The target is a cupin domain-containing protein from Bacteroidota, possibly a single domain of it: MNLSDIITVADKAVTAKNVLKATGTVTLLQIKKGGILNHHQSQTDAMLVLLSGKAVYEEAERTVVLTKIHDFVQIPAKVTHWVVGDEQSLLLLIQ

The starting binder is an antibody Fv, numbered sequentially along each chain: VH: QVQLQQSGPGLVKPSGTLSLTCAVSGASITSDVRYSWVRQSPGRGLEWIGGIFYNGFTIYSPSLKSRVTMSVDQPKNQFSLHLTSVTAADTAVYYCARKHQGSEYWGQGTLVTVSS VL: DIQLTQSPSSLSVSVGDRVTITCRASQADSNVVAWYQQKPGKAPKLLLYATDKLQSGVPSRFSGSGSGTDFTLTISSLQPEDFATYYCQHGGPNRFFGGGTKVEIK

The predicted pose of the binder on its target:
Amino acid sequence: MNLSDIITVADKAVTAKNVLKATGTVTLLQIKKGGILNHHQSQTDAMLVLLSGKAVYEEAERTVVLTKIHDFVQIPAKVTHWVVGDEQSLLLLIQ
Amino acid sequence: QVQLQQSGPGLVKPSGTLSLTCAVSGASITSDVRYSWVRQSPGRGLEWIGGIFYNGFTIYSPSLKSRVTMSVDQPKNQFSLHLTSVTAADTAVYYCARKHQGSEYWGQGTLVTVSS
Amino acid sequence: DIQLTQSPSSLSVSVGDRVTITCRASQADSNVVAWYQQKPGKAPKLLLYATDKLQSGVPSRFSGSGSGTDFTLTISSLQPEDFATYYCQHGGPNRFFGGGTKVEIK
């Protein structure tokens, strides 16, 4: 199976689908160019991995520009952050 | 020590283009920094114009998005603001800013007057 | 888009007073703000970031708190150098400012 086939209709600036439900959660994120996963907090430590495209992760203390496939950022629990697509991007959120 | 030095014309004719440059010294333009432009007029207080990252990606204020562009010149260690179709409402003091790991540095400010 | 409403728009206070300035976000959830001080003819100076974190070199009489929609800047005992205009700024992707609060000598 291919992860790009899981999101077939994307009318919104941000579309999310769960691909595994177990003790933790793995979420596939697609962010269109200029789309914003608006400021929020993760309840647990998380990891965000770039699968394709380019995106910017920011929090109060850090800016991380994700430009290469497999670039990632670790997200501490309870820290407010946001993500913007520089171009259409596919990301894997592990939490 | 990081310093931001602004340059550009202080007078722009109506319908013209406002252009400002911010030169960074004491640090290189890097991937872990947001660069910003902010303006201030008495009628509107502080107004965020937009931000730019080292690779040229931009986030613009929705109210100015149609008239604003920003660019980064990594070799010259500079970033720039262009605002088109200016009117008297664009008369303000313009500031550049650099945020890195909780630290924030501001340019000296440039008064730009839109007048014939 | 998140909008920030500051109150009050101005304060008349005396040295030694406890000053509280509020900033209200138009939408709830995971908001975070920064606070700036600005004196006439000068660039804004960052006081607090991430709602409650004190910037290096800022006196401990400045503190921040809040969550959800409601955020406060507190000056525990106003000093002569604290007469200025104060702004909150949203810490999200769009860095909108509040309208400002002018703190004046009574």

The site spans strands and loops of the target. Heavy-chain CDR-H2 covers a largely nonpolar patch that includes target V56, T63, V65 and V84, while the light chain meets target I36, H39, T80 and W82. Target E58 forms salt bridges with heavy-chain R34 and light-chain R95, and target E61 forms one with light-chain K53.

All structures and outcomes here come from computational prediction, not measurement. Each variant is built on and compared with the parent sequence, the best design up to that point.

## Variant 1: two heavy-chain loops

Heavy-chain D32P+G102Q replaces residues in CDR-H1 and CDR-H3 that only graze target T63 and E61, respectively. The variant ranks worse, and its placement on the target is uncertain. Adding proline and removing glycine both restrict the backbone, so either could disturb a loop.

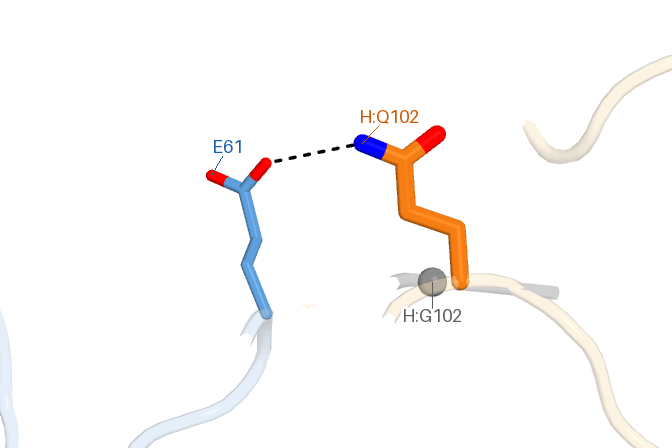
Heavy-chain G102Q near target E61, with the old side chain gray, the new one orange and the target blue. Dashes in these pictures mark polar contacts in a single prediction; some don't hold up in repeat predictions, and the text doesn't count them.

## Variant 2: position 91 in CDR-L3

Light-chain G91E adds an acidic side chain where glycine brushes target W82. Predicted affinity is far higher, and this becomes the parent sequence. E91 rests against target A60, and its backbone hydrogen-bonds to target H39. Light-chain P93 also reaches target V84, suggesting that the loop is better seated.

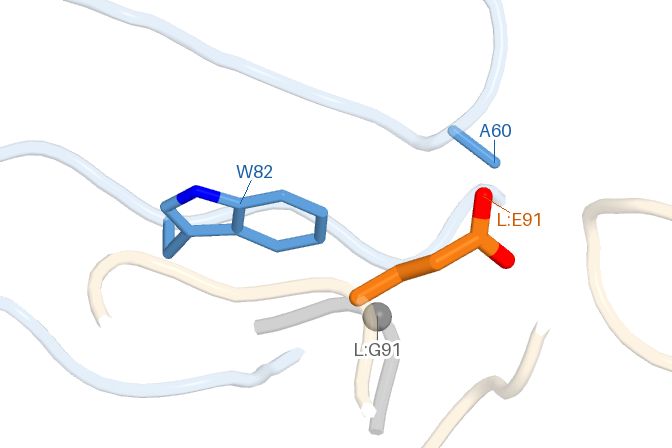
Light-chain G91E with target A60 and W82.

## Variant 3: CDR-H1 and CDR-L3

Heavy-chain V33S + light-chain E91Y alters a marginal contact with target T63 and the residue that engages target H39 and A60. The pair is expected to hurt. S33 remains peripheral, while Y91 touches target A60 and W82 but lacks the backbone bond to H39. That loss may matter, though neither change is isolated.

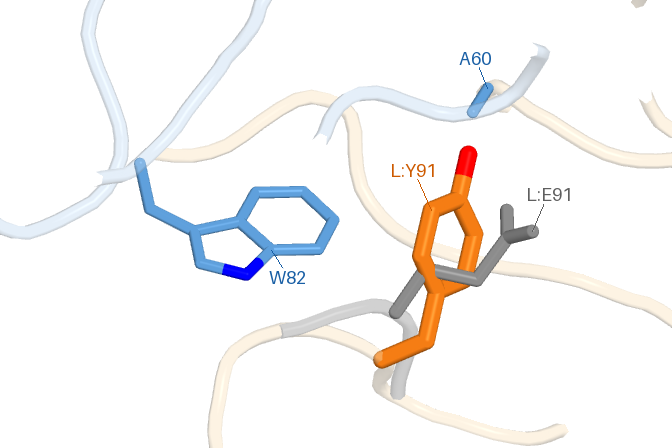
Light-chain E91Y with target A60 and W82.

## Variant 4: neighbors in CDR-L3

Light-chain E91G+G92Y removes the glutamate beside target H39 and A60 and enlarges a glycine lying close to target H39, E58 and W82. This ranks far worse, with no reliably modelled complex. It undoes the earlier gain, and tyrosine may also crowd the interface.

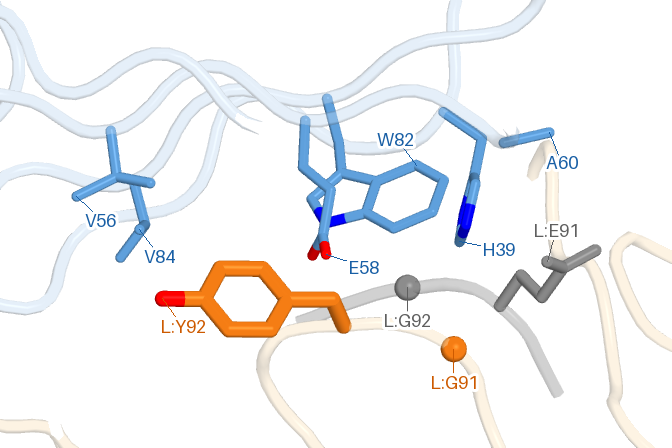
Light-chain E91G+G92Y with target H39, V56, E58, A60, W82 and V84.

## Variant 5: leucine at 91

Light-chain E91L puts a nonpolar side chain at the position contacting target H39 and A60. It is predicted to impair binding. Leucine keeps the A60 contact, but the H39 bond disappears, as does the bond from heavy-chain N55 to target D86. Touching A60 is apparently not enough.

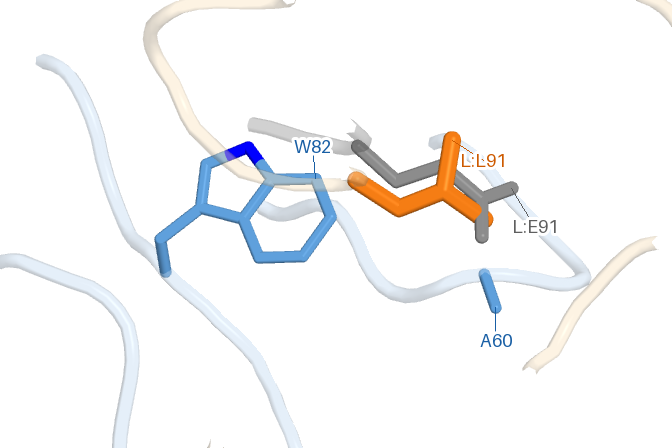
Light-chain E91L with target A60 and W82.

## Variant 6: position 58 in CDR-H2

Heavy-chain T58S trims a residue with no consistent target contact. Predicted affinity is essentially unchanged, and the parent sequence stays. Serine likewise stays clear of the target, so the missing methyl group probably matters little.

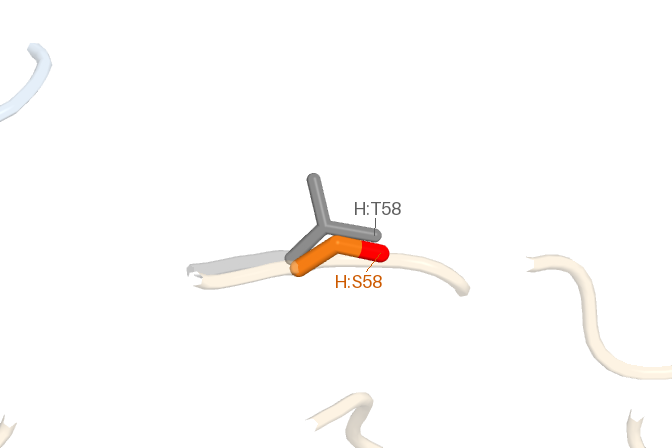
Heavy-chain T58S, with no target residue near enough to draw.

## Variant 7: lysine at 92

Light-chain G92K places a long, positive side chain where glycine skims target H39, E58 and W82. The change is expected to hurt greatly, and no dependable binding position emerges. This position may lack room for a large side chain or need glycine's backbone freedom, which would also fit variant 4.

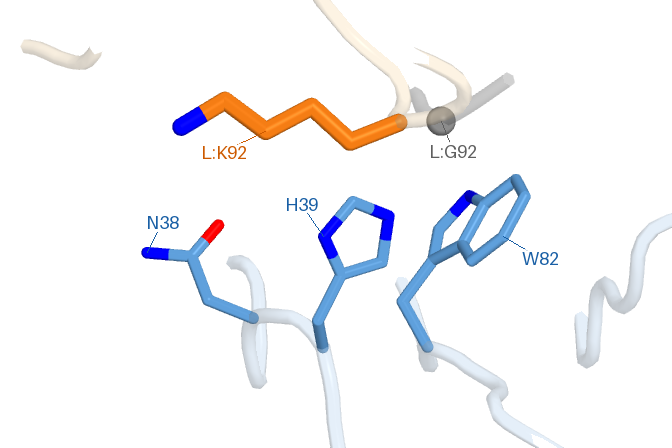
Light-chain G92K with target N38, H39 and W82.

## Variant 8: three loops

This variant combines heavy-chain V33S+G102A with light-chain S30L. V33 lies at the fringe near target T63, and G102 near target A60 and E61. S30 touches target H39 and bonds through its backbone to target T80.

It ranks about level and is not kept. L30 spreads over target H39, H40 and Q41 without the T80 bond, while both heavy-chain positions stay marginal. Gains and losses may cancel.

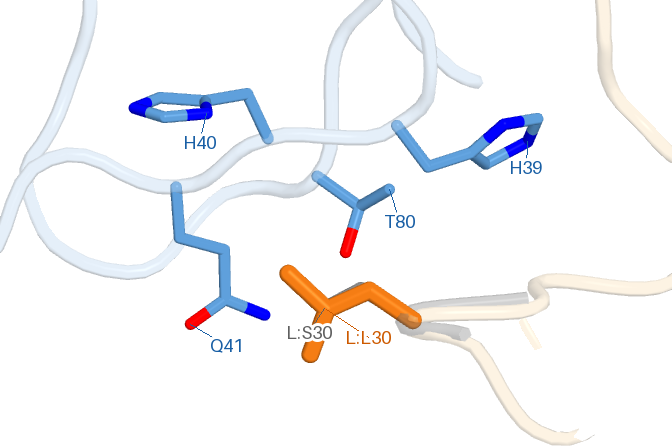
Light-chain S30L with target H39, H40, Q41 and T80.

## Variant 9: the ring at 57

Heavy-chain F57Y adds a hydroxyl to the CDR-H2 ring lying against target V56, V84, G85 and D86. Predicted affinity is lower. Tyrosine loses the G85 contact and gains no hydrogen bond, so its polar tip probably suits this largely nonpolar patch poorly.

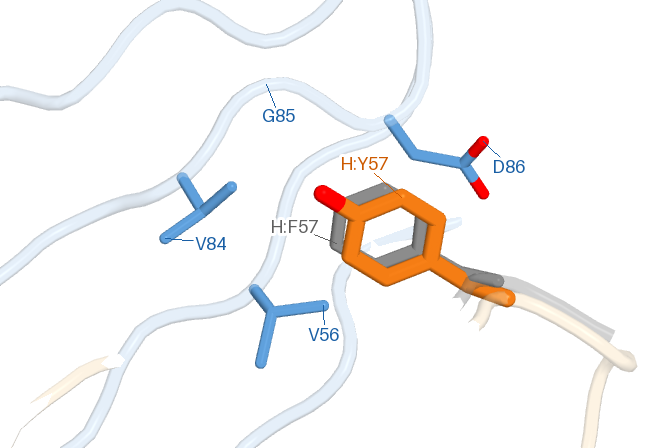
Heavy-chain F57Y with target V56, V84, G85 and D86.

## Variant 10: position 101 in CDR-H3

Heavy-chain Q101G strips the side chain from a residue whose backbone hydrogen-bonds to that of target E61. No real change in binding is predicted, and the parent sequence is retained. Glycine makes the same bond, suggesting that the side chain is dispensable.

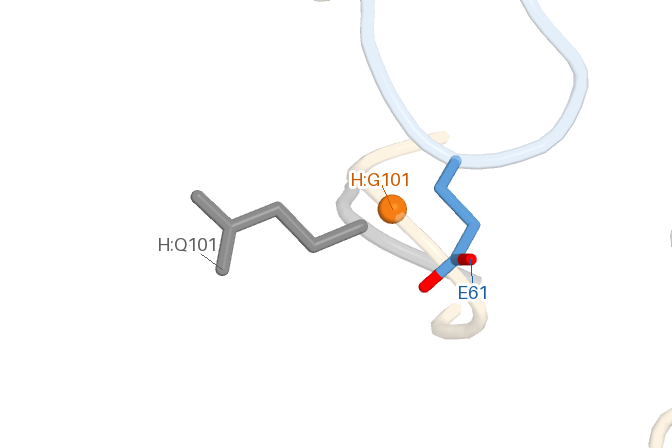
Heavy-chain Q101G with target E61.

## Variant 11: phenylalanine at 91

Light-chain E91F substitutes an aromatic ring for the glutamate at target H39 and A60. The variant ranks far worse. F91 touches target E58, E59, A60, T80 and W82, yet the H39 bond is gone, and heavy-chain F57 loses target V56. The ring may gain its contacts by unseating other parts of the interface.

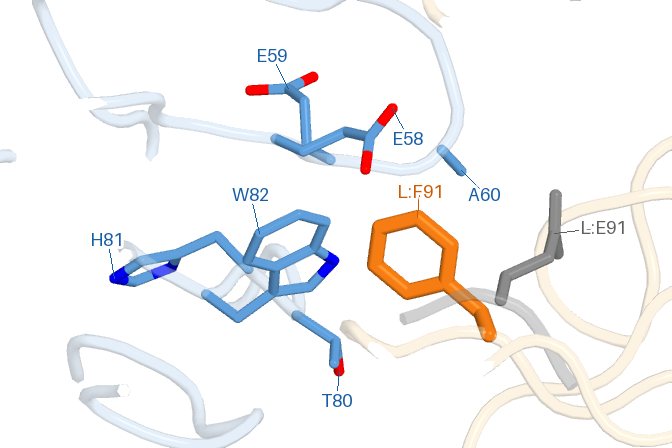
Light-chain E91F with target E58, E59, A60, T80, H81 and W82.

## Variant 12: neighbors in CDR-L1

Light-chain N31T+V32F changes an asparagine that grazes target H39 and a valine resting on target T80. Together they are predicted to impair binding severely. T31 stays marginal, while F32 extends to target A60 and W82. Light-chain S30 loses its bond to target T80, and both heavy-chain Q101 and light-chain K53 lose their links to target E61. Crowding by the ring is plausible but not isolated.

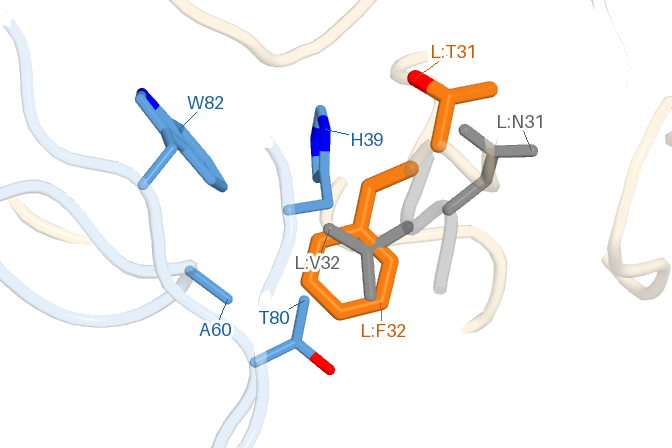
Light-chain N31T+V32F with target H39, A60, T80 and W82.

## Variant 13: two aromatics in CDR-L3

Light-chain E91Y+N94F replaces the glutamate at target H39 and A60, along with an asparagine that has no stable target contact. Predicted affinity is higher, making this the parent sequence. F94 meets the nonpolar target I36, and Y91 touches target A60 and W82 while keeping the backbone bond to H39.

That bond is absent in variant 3, where E91Y has a different partner. Tyrosine's value therefore seems to depend on context, perhaps on how the loop is held.

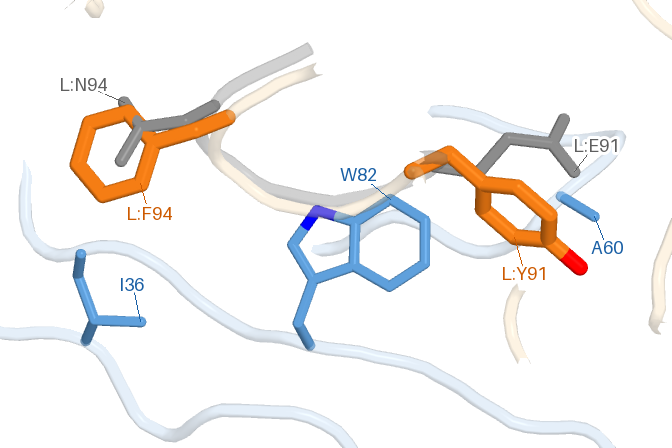
Light-chain E91Y+N94F with target I36, A60 and W82.

## Variant 14: CDR-H3, CDR-L1 and CDR-L3

Heavy-chain G102A joins light-chain N31D+R95Y. In the parent sequence, G102 brushes target E61, N31 has no lasting contact, and R95 now only skims target E58 and W82.

The combination is expected to help and is carried forward. D31 hydrogen-bonds to target T80, A102 remains peripheral, and Y95 makes no consistent contact. Aspartate is a good hydrogen-bond acceptor, so the new bond is a plausible cause, though no change can be credited alone.

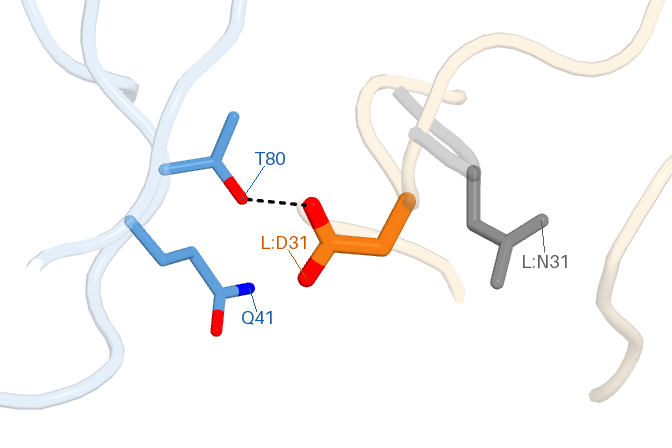
Light-chain N31D with target Q41 and T80.

## Variant 15: CDR-H3 and CDR-L1

Heavy-chain Q101G accompanies light-chain D29I+V32L. Q101 now only grazes target A60 and E61, D29 hydrogen-bonds to target H39, and V32 touches target H39 and T80.

The result ranks worse. G101 stays marginal, I29 loses hold of the target, and L32 additionally reaches target W82. Since Q101G alone is neutral in an earlier background, the lost D29 bond or the bulkier L32 is the likelier cause.

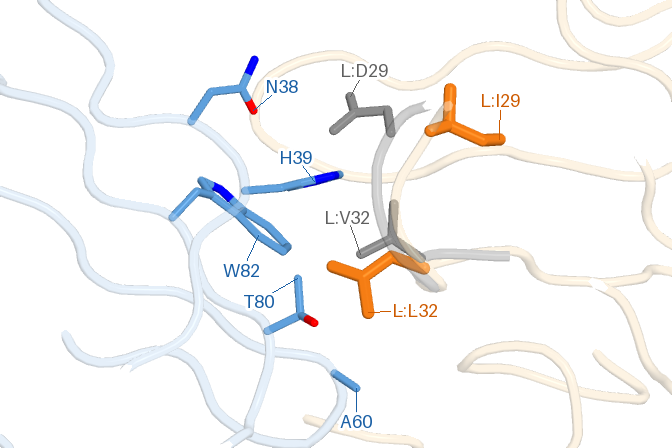
Light-chain D29I+V32L with target N38, H39, A60, T80 and W82.

## What the target favors

The best design is variant 14, which ranks far better than the start and has a confidently modelled interface. It carries heavy-chain G102A and light-chain N31D+G91Y+N94F+R95Y: VH: QVQLQQSGPGLVKPSGTLSLTCAVSGASITSDVRYSWVRQSPGRGLEWIGGIFYNGFTIYSPSLKSRVTMSVDQPKNQFSLHLTSVTAADTAVYYCARKHQASEYWGQGTLVTVSS VL: DIQLTQSPSSLSVSVGDRVTITCRASQADSDVVAWYQQKPGKAPKLLLYATDKLQSGVPSRFSGSGSGTDFTLTISSLQPEDFATYYCQHYGPFYFFGGGTKVEIK

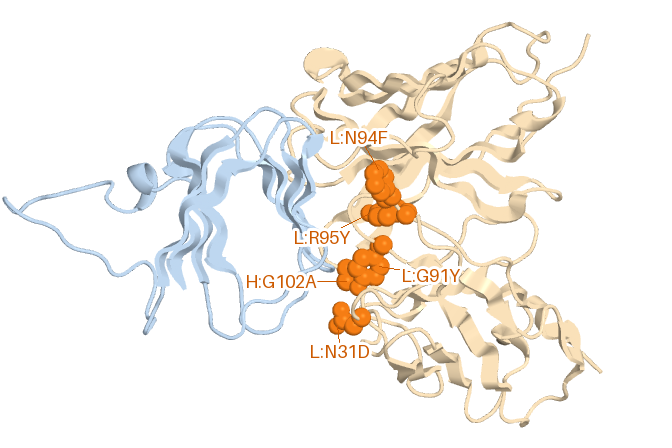
The final complex, with the target pale blue, the binder pale orange and side chains that differ from the start as orange spheres.

On the heavy chain, the predictions favor a nonpolar CDR-H2 face, with F53, F57 and I59 covering the valine-rich patch and phenylalanine preferred to tyrosine at 57. Around it, R34 pairs with target E58 and N55 bonds to target D86, though neither position is varied here.

On the light chain, the clearest feature is the backbone bond from position 91 to target H39, present in both improvements involving that position. Glutamate supports it, as does tyrosine alongside F94. The best design also sets nonpolar P93 and F94 against target I36, and uses the short hydrogen-bonding side chains of D29 and D31 for target H39 and T80.

The predictions argue against leucine or phenylalanine at light-chain 91, large side chains in place of G92 and, less certainly, added bulk at V32. Extra contacts do not appear to compensate for lost hydrogen bonds when position 91 or 32 is enlarged.